The target is HC901_03785, a bacterial protein of the UPF0235 family, and the sequence used here may be just one domain of it. The binding site runs across several strands and the adjoining loops, combining a proline-rich patch with a surface full of lysine and arginine.

Target sequence: MPPVSCHLEILATPKASRTRVAGWHDGRIKIQIAAPPVDGAANDALLAFLAKTLSLANRQLTLEKGAGGRRKTVLVHGLGLTEALCRLGLPPTGGSVRPES

The starting binder was an 80-residue minibinder with two helices: SELEELKEELRELEKINKIMNMIIWEIKMEFRKKNPGDEEKIERFNERLQEKSDYLFKDLDDRNEYLEDRIEELEKELAQ

Here is the predicted structure of the unmutated complex.
Amino acid sequence: MPPVSCHLEILATPKASRTRVAGWHDGRIKIQIAAPPVDGAANDALLAFLAKTLSLANRQLTLEKGAGGRRKTVLVHGLGLTEALCRLGLPPTGGSVRPES
Amino acid sequence: SELEELKEELRELEKINKIMNMIIWEIKMEFRKKNPGDEEKIERFNERLQEKSDYLFKDLDDRNEYLEDRIEELEKELAQ
């Protein structure tokens, strides 16, 4: 009944090359952002990267916390946490994936 | 008010965050420019730089998160 949504807890860092998911860092998804850290460009690049990687429309993503900091919370509409983590190439909640399942 | 003081502190921390990230980004860009095509060397440098900067950012990240959470809490109380 409730609509599917999740929160992604992110640590955003600058990168001179391509934006990528760098794994788990201290309970947050480390995402390296290929954008200058000025005037919201890094936030825009983060949201665009997530929309593309998760196969979602831009309006399905909201930067809920962390507009000016490295620790960011992104609200995702229309996708659950487990599926979002899978599309990002991450194990669920930092746990291991059982082999041969 | 407490809310306005917290918002002003958050704005100041956000300025510091921007400056620190711009410096890190510029260092990474300059290293890449000076080492064209040497992707392994660039990645090793970037990784070491990022590890040290993540350590330096810890207190700033903690305070920033605290301020954001506290501001949200106060705004929810005022909206009720």

All structures and outcomes below were computed, so treat them as plausible predictions that no experiment has checked. Each mutant was built on the best binder so far, the working design, and compared with it.

E72K in the binder was expected to raise affinity for the target. Glu72, late in the second helix, had formed a salt bridge with the target's Lys65, whereas the lysine only brushed the target's Glu64. The binder's Glu65 picked up a bridge to Lys65, so that charge still had a partner, though this hardly explains a gain. E72K went into the working design.

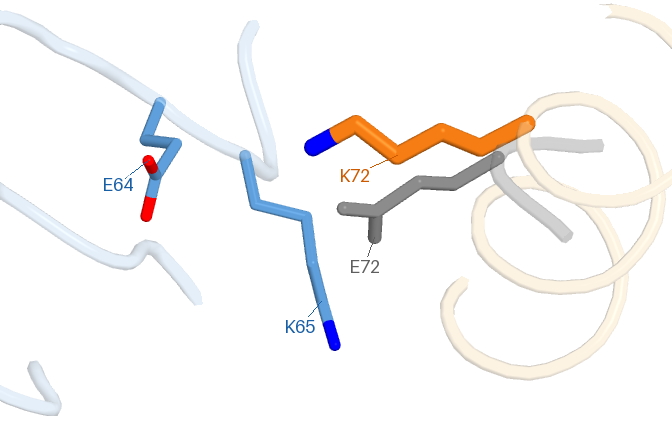
E72K beside the target's Glu64 and Lys65, with the old side chain in gray, the new one in orange and target residues in blue. These views use one predicted model apiece and draw its polar contacts as dashes; only those that persist from model to model count as bonds in the text.

With D54E, the binder was predicted to grip the target less well. Asp54, in the second helix, had rested against the target's His25 and bridged its Lys30 and Arg70. Glutamate kept only the Arg70 bridge. The charge was identical, so the extra methylene probably carried the carboxylate past the spot where it could serve both partners. Asp54 stayed.

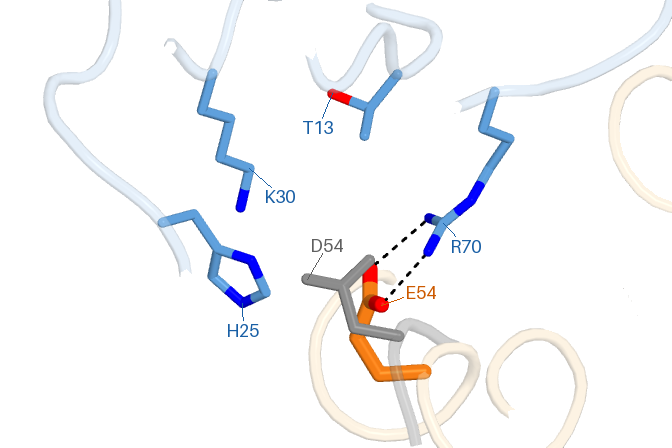
D54E with the target's Thr13, His25, Lys30 and Arg70.

For this binder, N17D/K28F helped predicted binding. Both positions lie in the first helix. Lys28 had hydrogen-bonded to the backbone of the target's Pro14, while phenylalanine packed against its Ala16. Residue 17 only grazed the target's Gly68 to Arg70 loop, before and after. The binder's Trp25 also gained packing on the target's Lys15 and Ala34, and its Asn46 a hydrogen bond to the target's Gln32. Better nonpolar cover and a more negative charge could each have contributed, and both substitutions were carried forward.

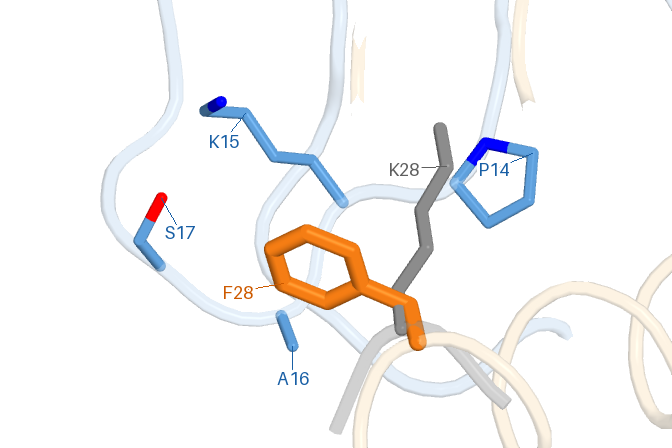
K28F with the target's Pro14, Lys15, Ala16 and Ser17.

Modelled binding strength for N21K/E47R seemed lower than for the working design. Asn21, in the first helix, had sat against the target's Pro14 and Pro37. Lysine kept those contacts and reached the target's Arg70, but brought a positive charge close to the target's Lys72. Residue 47 had no lasting contact in either form. The binder's Trp25 lost Pro14, and its Asn46 lost its hydrogen bond. Both substitutions made the binder more positive, which probably suited this basic site poorly, and neither was kept.

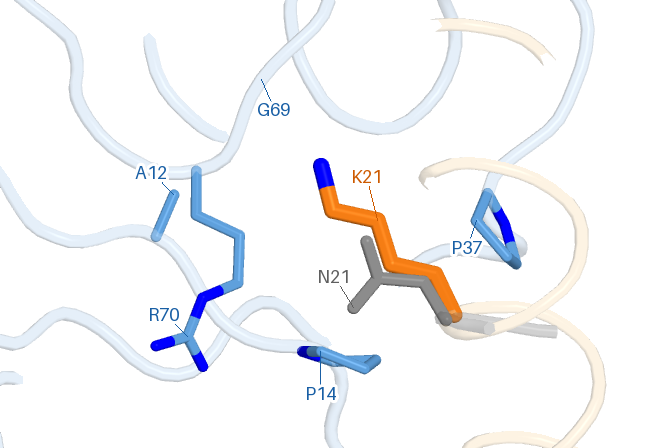
N21K with the target's Ala12, Pro14, Pro37, Gly69 and Arg70.

With D17G/E65F in place, computed binding fell sharply. The binder's Glu65, in the second helix, had bridged the target's Arg28 and Arg71. Phenylalanine packed on the target's Lys65 and Arg71 and made a backbone hydrogen bond to Lys65, but could offer no countercharge. Gly17 lost the light touch on the target's loop, and the binder's Asn46 bond disappeared. The missing salt bridges are a likely cause, although glycine can also destabilize a helix. The pair was dropped.

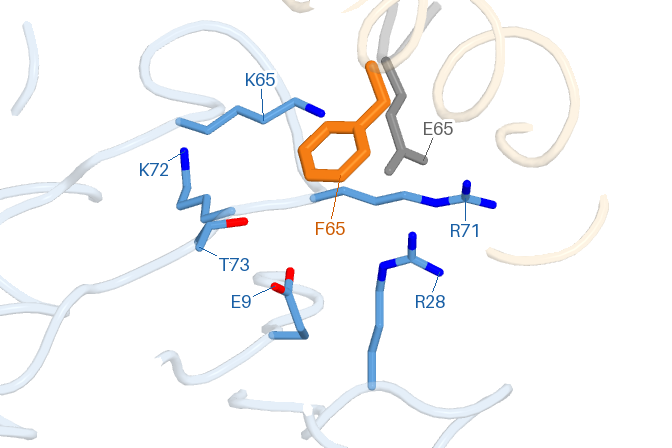
E65F with the target's Glu9, Arg28, Lys65, Arg71, Lys72 and Thr73.

D61E/E68N was expected to lower affinity greatly. In the second helix, Glu61 kept the aspartate's packing on the target's Arg70 and Arg71 and its bridge to Arg70, and added a bridge to Arg71. Glu68, however, had packed on the target's Lys65 and hydrogen-bonded to its Gly66 backbone, and the shorter, neutral asparagine held neither. The binder's Lys72 also lost a hydrogen bond to the target's Glu64 backbone. This end of the helix may have come loose, though the pair cannot isolate the cause. Both were rejected.

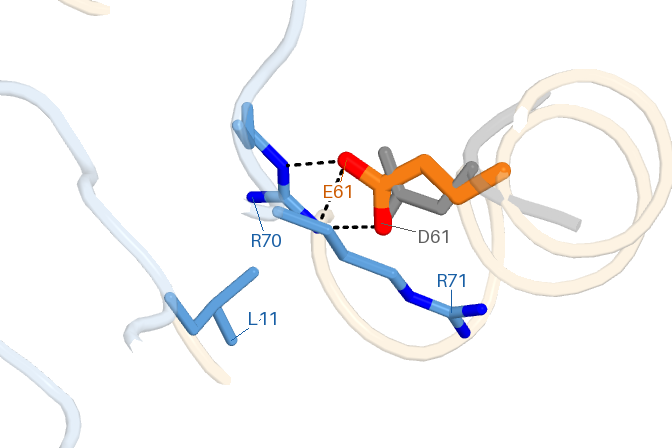
D61E with the target's Leu11, Arg70 and Arg71.

With S53A/F57V, the modelled grip was much weaker. Phe57, in the second helix, had packed on the target's Arg70, which valine scarcely reached. Residue 53 only skimmed that arginine in either form. The binder's Asn46 and Gln50 gained contacts around the target's Pro14, while its Asn21 and Ile24 lost theirs with that proline. Valine is short and a poor helix former, so it may have disturbed the seating of both helices. The working design was unchanged.

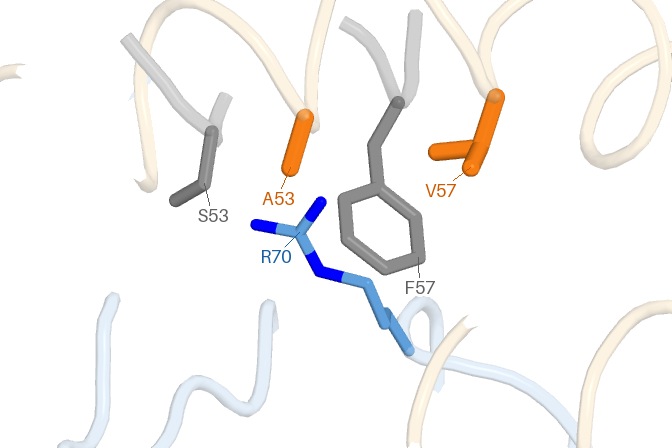
F57V and S53A with the target's Arg70.

For this binder, D62A was predicted to be binding-neutral. Asp62, in the second helix, had bridged the target's Arg71, and alanine made only glancing contact. The binder's Glu65 also paired with that arginine, which may have made this bridge dispensable. With nothing gained, Asp62 stayed.

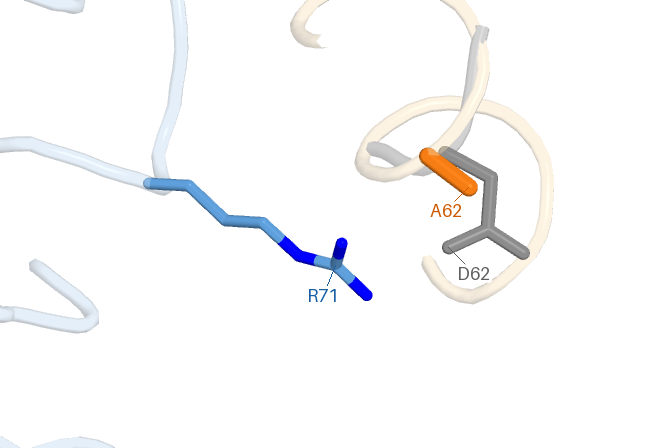
D62A with the target's Arg71.

Predicted binding strength for S53N/E65R seemed far below that of the working design. Arginine at binder position 65 gave up the bridges to the target's Arg28 and Arg71 and engaged its Asp26 instead. Residue 53 traded a faint contact with the target's Arg70 for one with its Lys15. The pose shifted, with the binder's Glu14, Ile24 and Trp25 all losing packing, and new contacts elsewhere did not compensate. A positive charge facing two arginines plausibly drove the shift, though Asn53 may share the blame. Neither was kept.

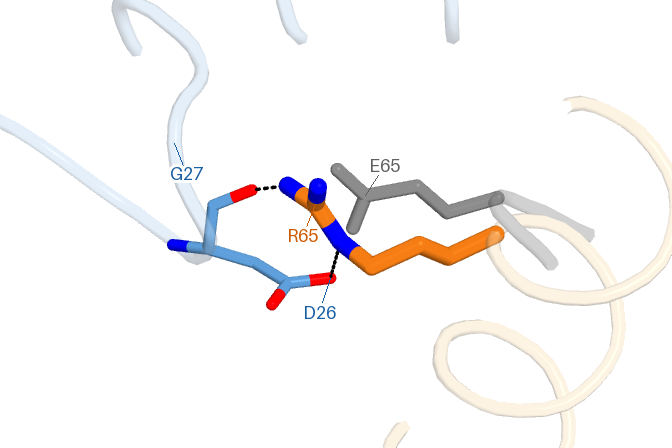
E65R with the target's Asp26 and Gly27, the old binder laid onto the new pose.

With R32E/F57M in place, computed binding rose. In the first helix, Arg32 had barely reached the target's Ser17, whereas glutamate hydrogen-bonded to it and packed on the target's Ala16. Met57 lay against the target's Arg70 as phenylalanine had, suggesting that reach mattered more than a ring. The gain came although the binder's Trp25 lost the target's Lys15 and Ala34, and its Glu43 lost a bridge to Lys15. An acid beside this basic loop makes chemical sense, but the substitutions were only tested together. Both joined the working design.

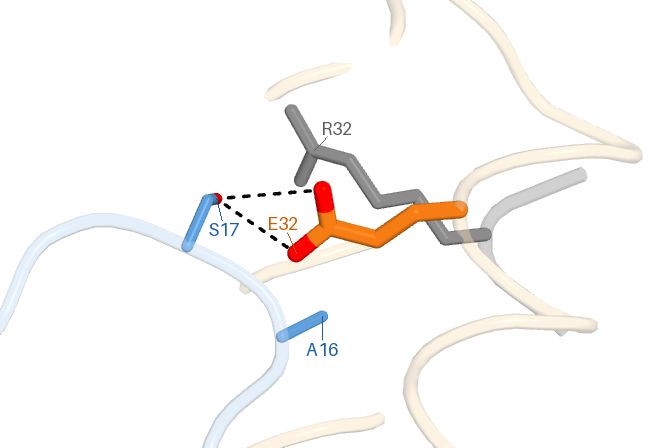
R32E with the target's Ala16 and Ser17.

N21F was expected to reduce affinity severely. The ring kept the asparagine's contacts with the target's Pro14 and Pro37 and added its Thr13. Elsewhere, the binder's Glu32 lost the target's Ala16 and Ser17, and its Gln50 lost a hydrogen bond to the target's Lys30. As with lysine here, a larger side chain came with losses further away, suggesting that it wedged the surfaces apart. Asn21 stayed.

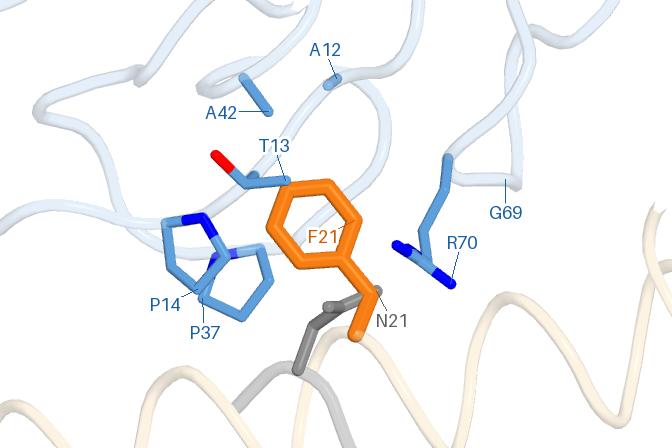
N21F with the target's Ala12, Thr13, Pro14, Pro37, Ala42, Gly69 and Arg70.

With E14Q/E43K, the binder was predicted to grip about as well as before. Gln14, in the first helix, packed on the target's Gly68 just as glutamate had, a contact that needs no charge. Glu43, in the second helix, had by then only a marginal contact with the target's Arg20, and lysine had no steady partner. Little seemed to be at stake at either position, and the pair was not adopted.

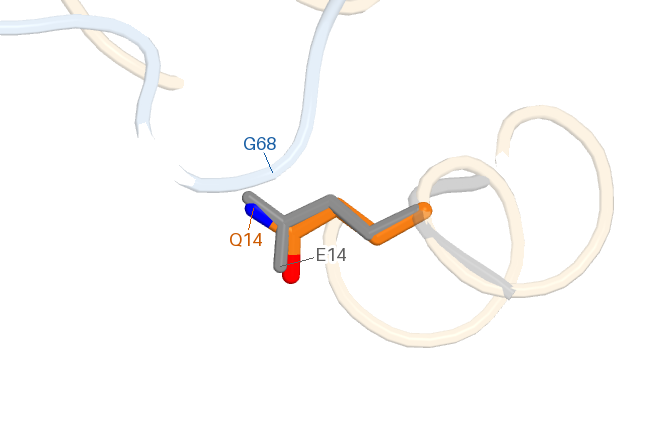
E14Q with the target's Gly68.

For this binder, E14Q/W25F was neutral for modelled binding. Gln14 again rested on the target's Gly68. Trp25, in the first helix, had covered the target's Pro14, Ala35, Pro36 and Pro37, and phenylalanine covered them all and touched its Lys15 too. Aromatic faces stack well on prolines, and the smaller ring apparently sufficed. A new bridge from the binder's Glu65 to the target's Lys65 brought no evident benefit, and neither substitution was kept.

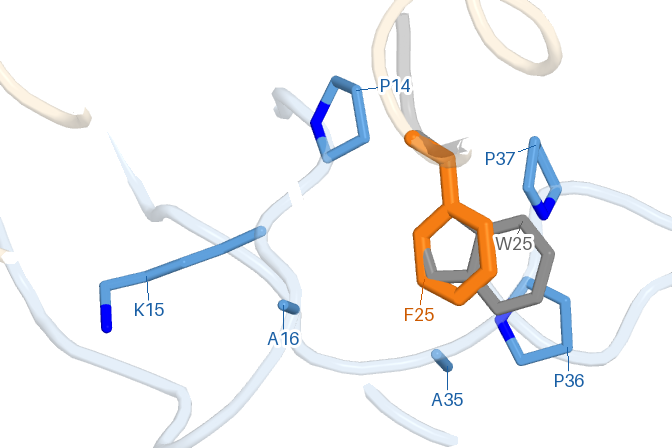
W25F with the target's Pro14, Lys15, Ala16, Ala35, Pro36 and Pro37.

Computed binding strength for W25F/K72E seemed level with the working design. Phe25 covered the same proline patch. Returning binder position 72 to glutamate exchanged the hydrogen bond to the target's Glu64 backbone for the original bridge to its Lys65. Either charge could evidently find a partner, so the earlier advantage of lysine may have depended on the rest of the binder. Trp25 and Lys72 remained.

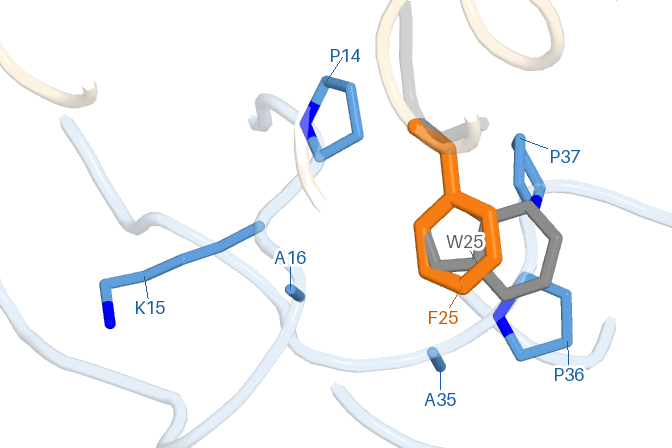
W25F among the target's Pro14 to Ala16 and Ala35 to Pro37.

With Q50S in place, predicted binding stayed level. Gln50, in the second helix, had hydrogen-bonded to the target's Thr13, Lys30 and Pro14 backbone and packed on the target's Gln32. Serine kept only the bond to Lys30. Perhaps the others were worth little more than the bonds to water they replaced, but the contacts alone do not explain the tolerance. Gln50 was retained.

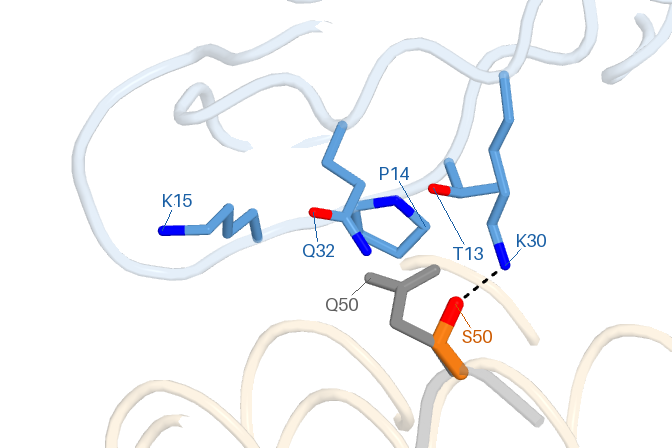
Q50S with the target's Thr13, Pro14, Lys15, Lys30 and Gln32.

W25F alone was expected to leave affinity intact. Phenylalanine again reproduced the tryptophan's packing and added the target's Lys15. This suggested that the level results of the paired mutants had not hidden a large gain cancelled by a loss. Trp25 stayed.

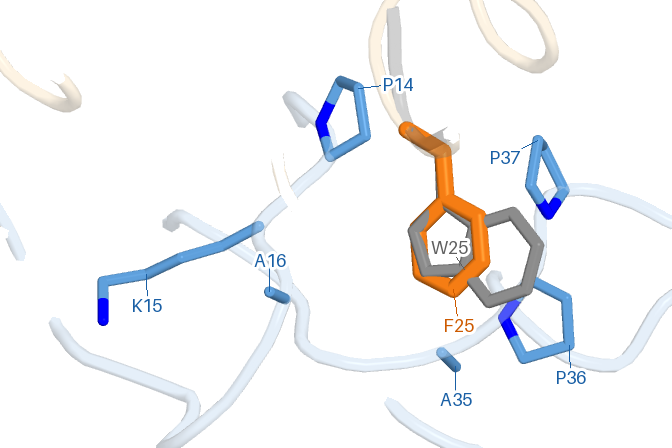
W25F next to the target's Pro14, Lys15, Ala16 and Ala35 to Pro37.

With D17E/E32I, the predicted grip was far worse. Glu17 grazed the target's Gly68 to Arg70 loop much as aspartate had. Ile32 still packed on the target's Ala16 but could not hydrogen-bond to its Ser17, and a restored bridge from the binder's Glu43 to the target's Lys15 did not make up the difference. Losing the polar, negative group at 32 is the visible suspect, though an effect of the longer acid at 17 cannot be excluded. Both were discarded.

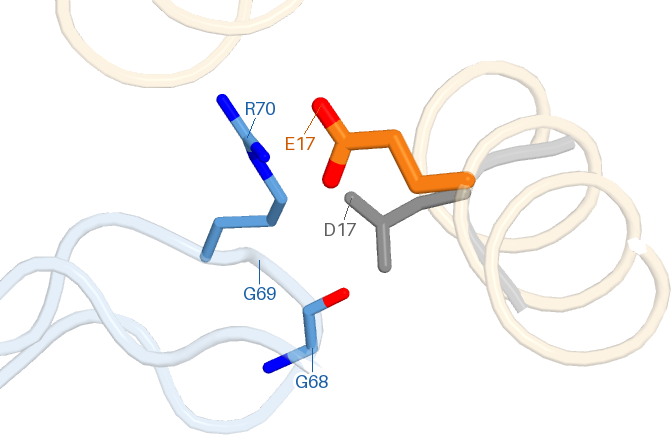
D17E with the target's Gly68, Gly69 and Arg70.

The best design overall therefore carried N17D/K28F/R32E/F57M/E72K. It was predicted to bind far better than the starting binder, with a confidently modelled interface.

Final sequence: SELEELKEELRELEKIDKIMNMIIWEIFMEFEKKNPGDEEKIERFNERLQEKSDYLMKDLDDRNEYLEDRIKELEKELAQ

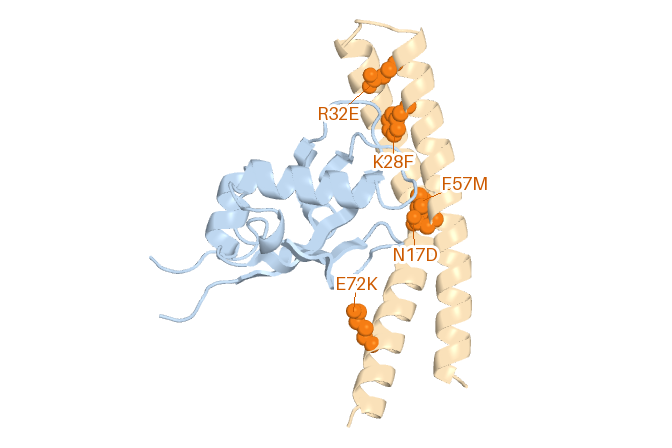
The final complex, with the target in pale blue, the binder in pale orange and side chains that differ from the start as orange spheres.

Taken together, the predictions favored a first helix that covers the target's proline-rich loops. That meant an aromatic ring at binder position 25, either tryptophan or phenylalanine, and a compact residue such as asparagine at 21. Phenylalanine at 28 over the target's Ala16 and glutamate at 32 bonding to its Ser17 were also favored, although each arrived with a partner substitution, as did Asp17.

On the second helix, they favored acids placed to meet the target's basic residues and backbone: aspartate specifically at 54 for the target's Lys30 and Arg70 and, on evidence from paired mutants, Glu65 for its Arg28 and Arg71, Glu68 for its Gly66 backbone, and a long nonpolar side chain at 57 against its Arg70. Binder positions 14, 43, 50, 62 and 72 tolerated change in at least one setting. The things to avoid, by these predictions, were bulk at 21, a longer acid at 54 and, less certainly, a short side chain at 57, positive charge facing the basic core of the site, or removal of the glutamates at 32, 65 and 68.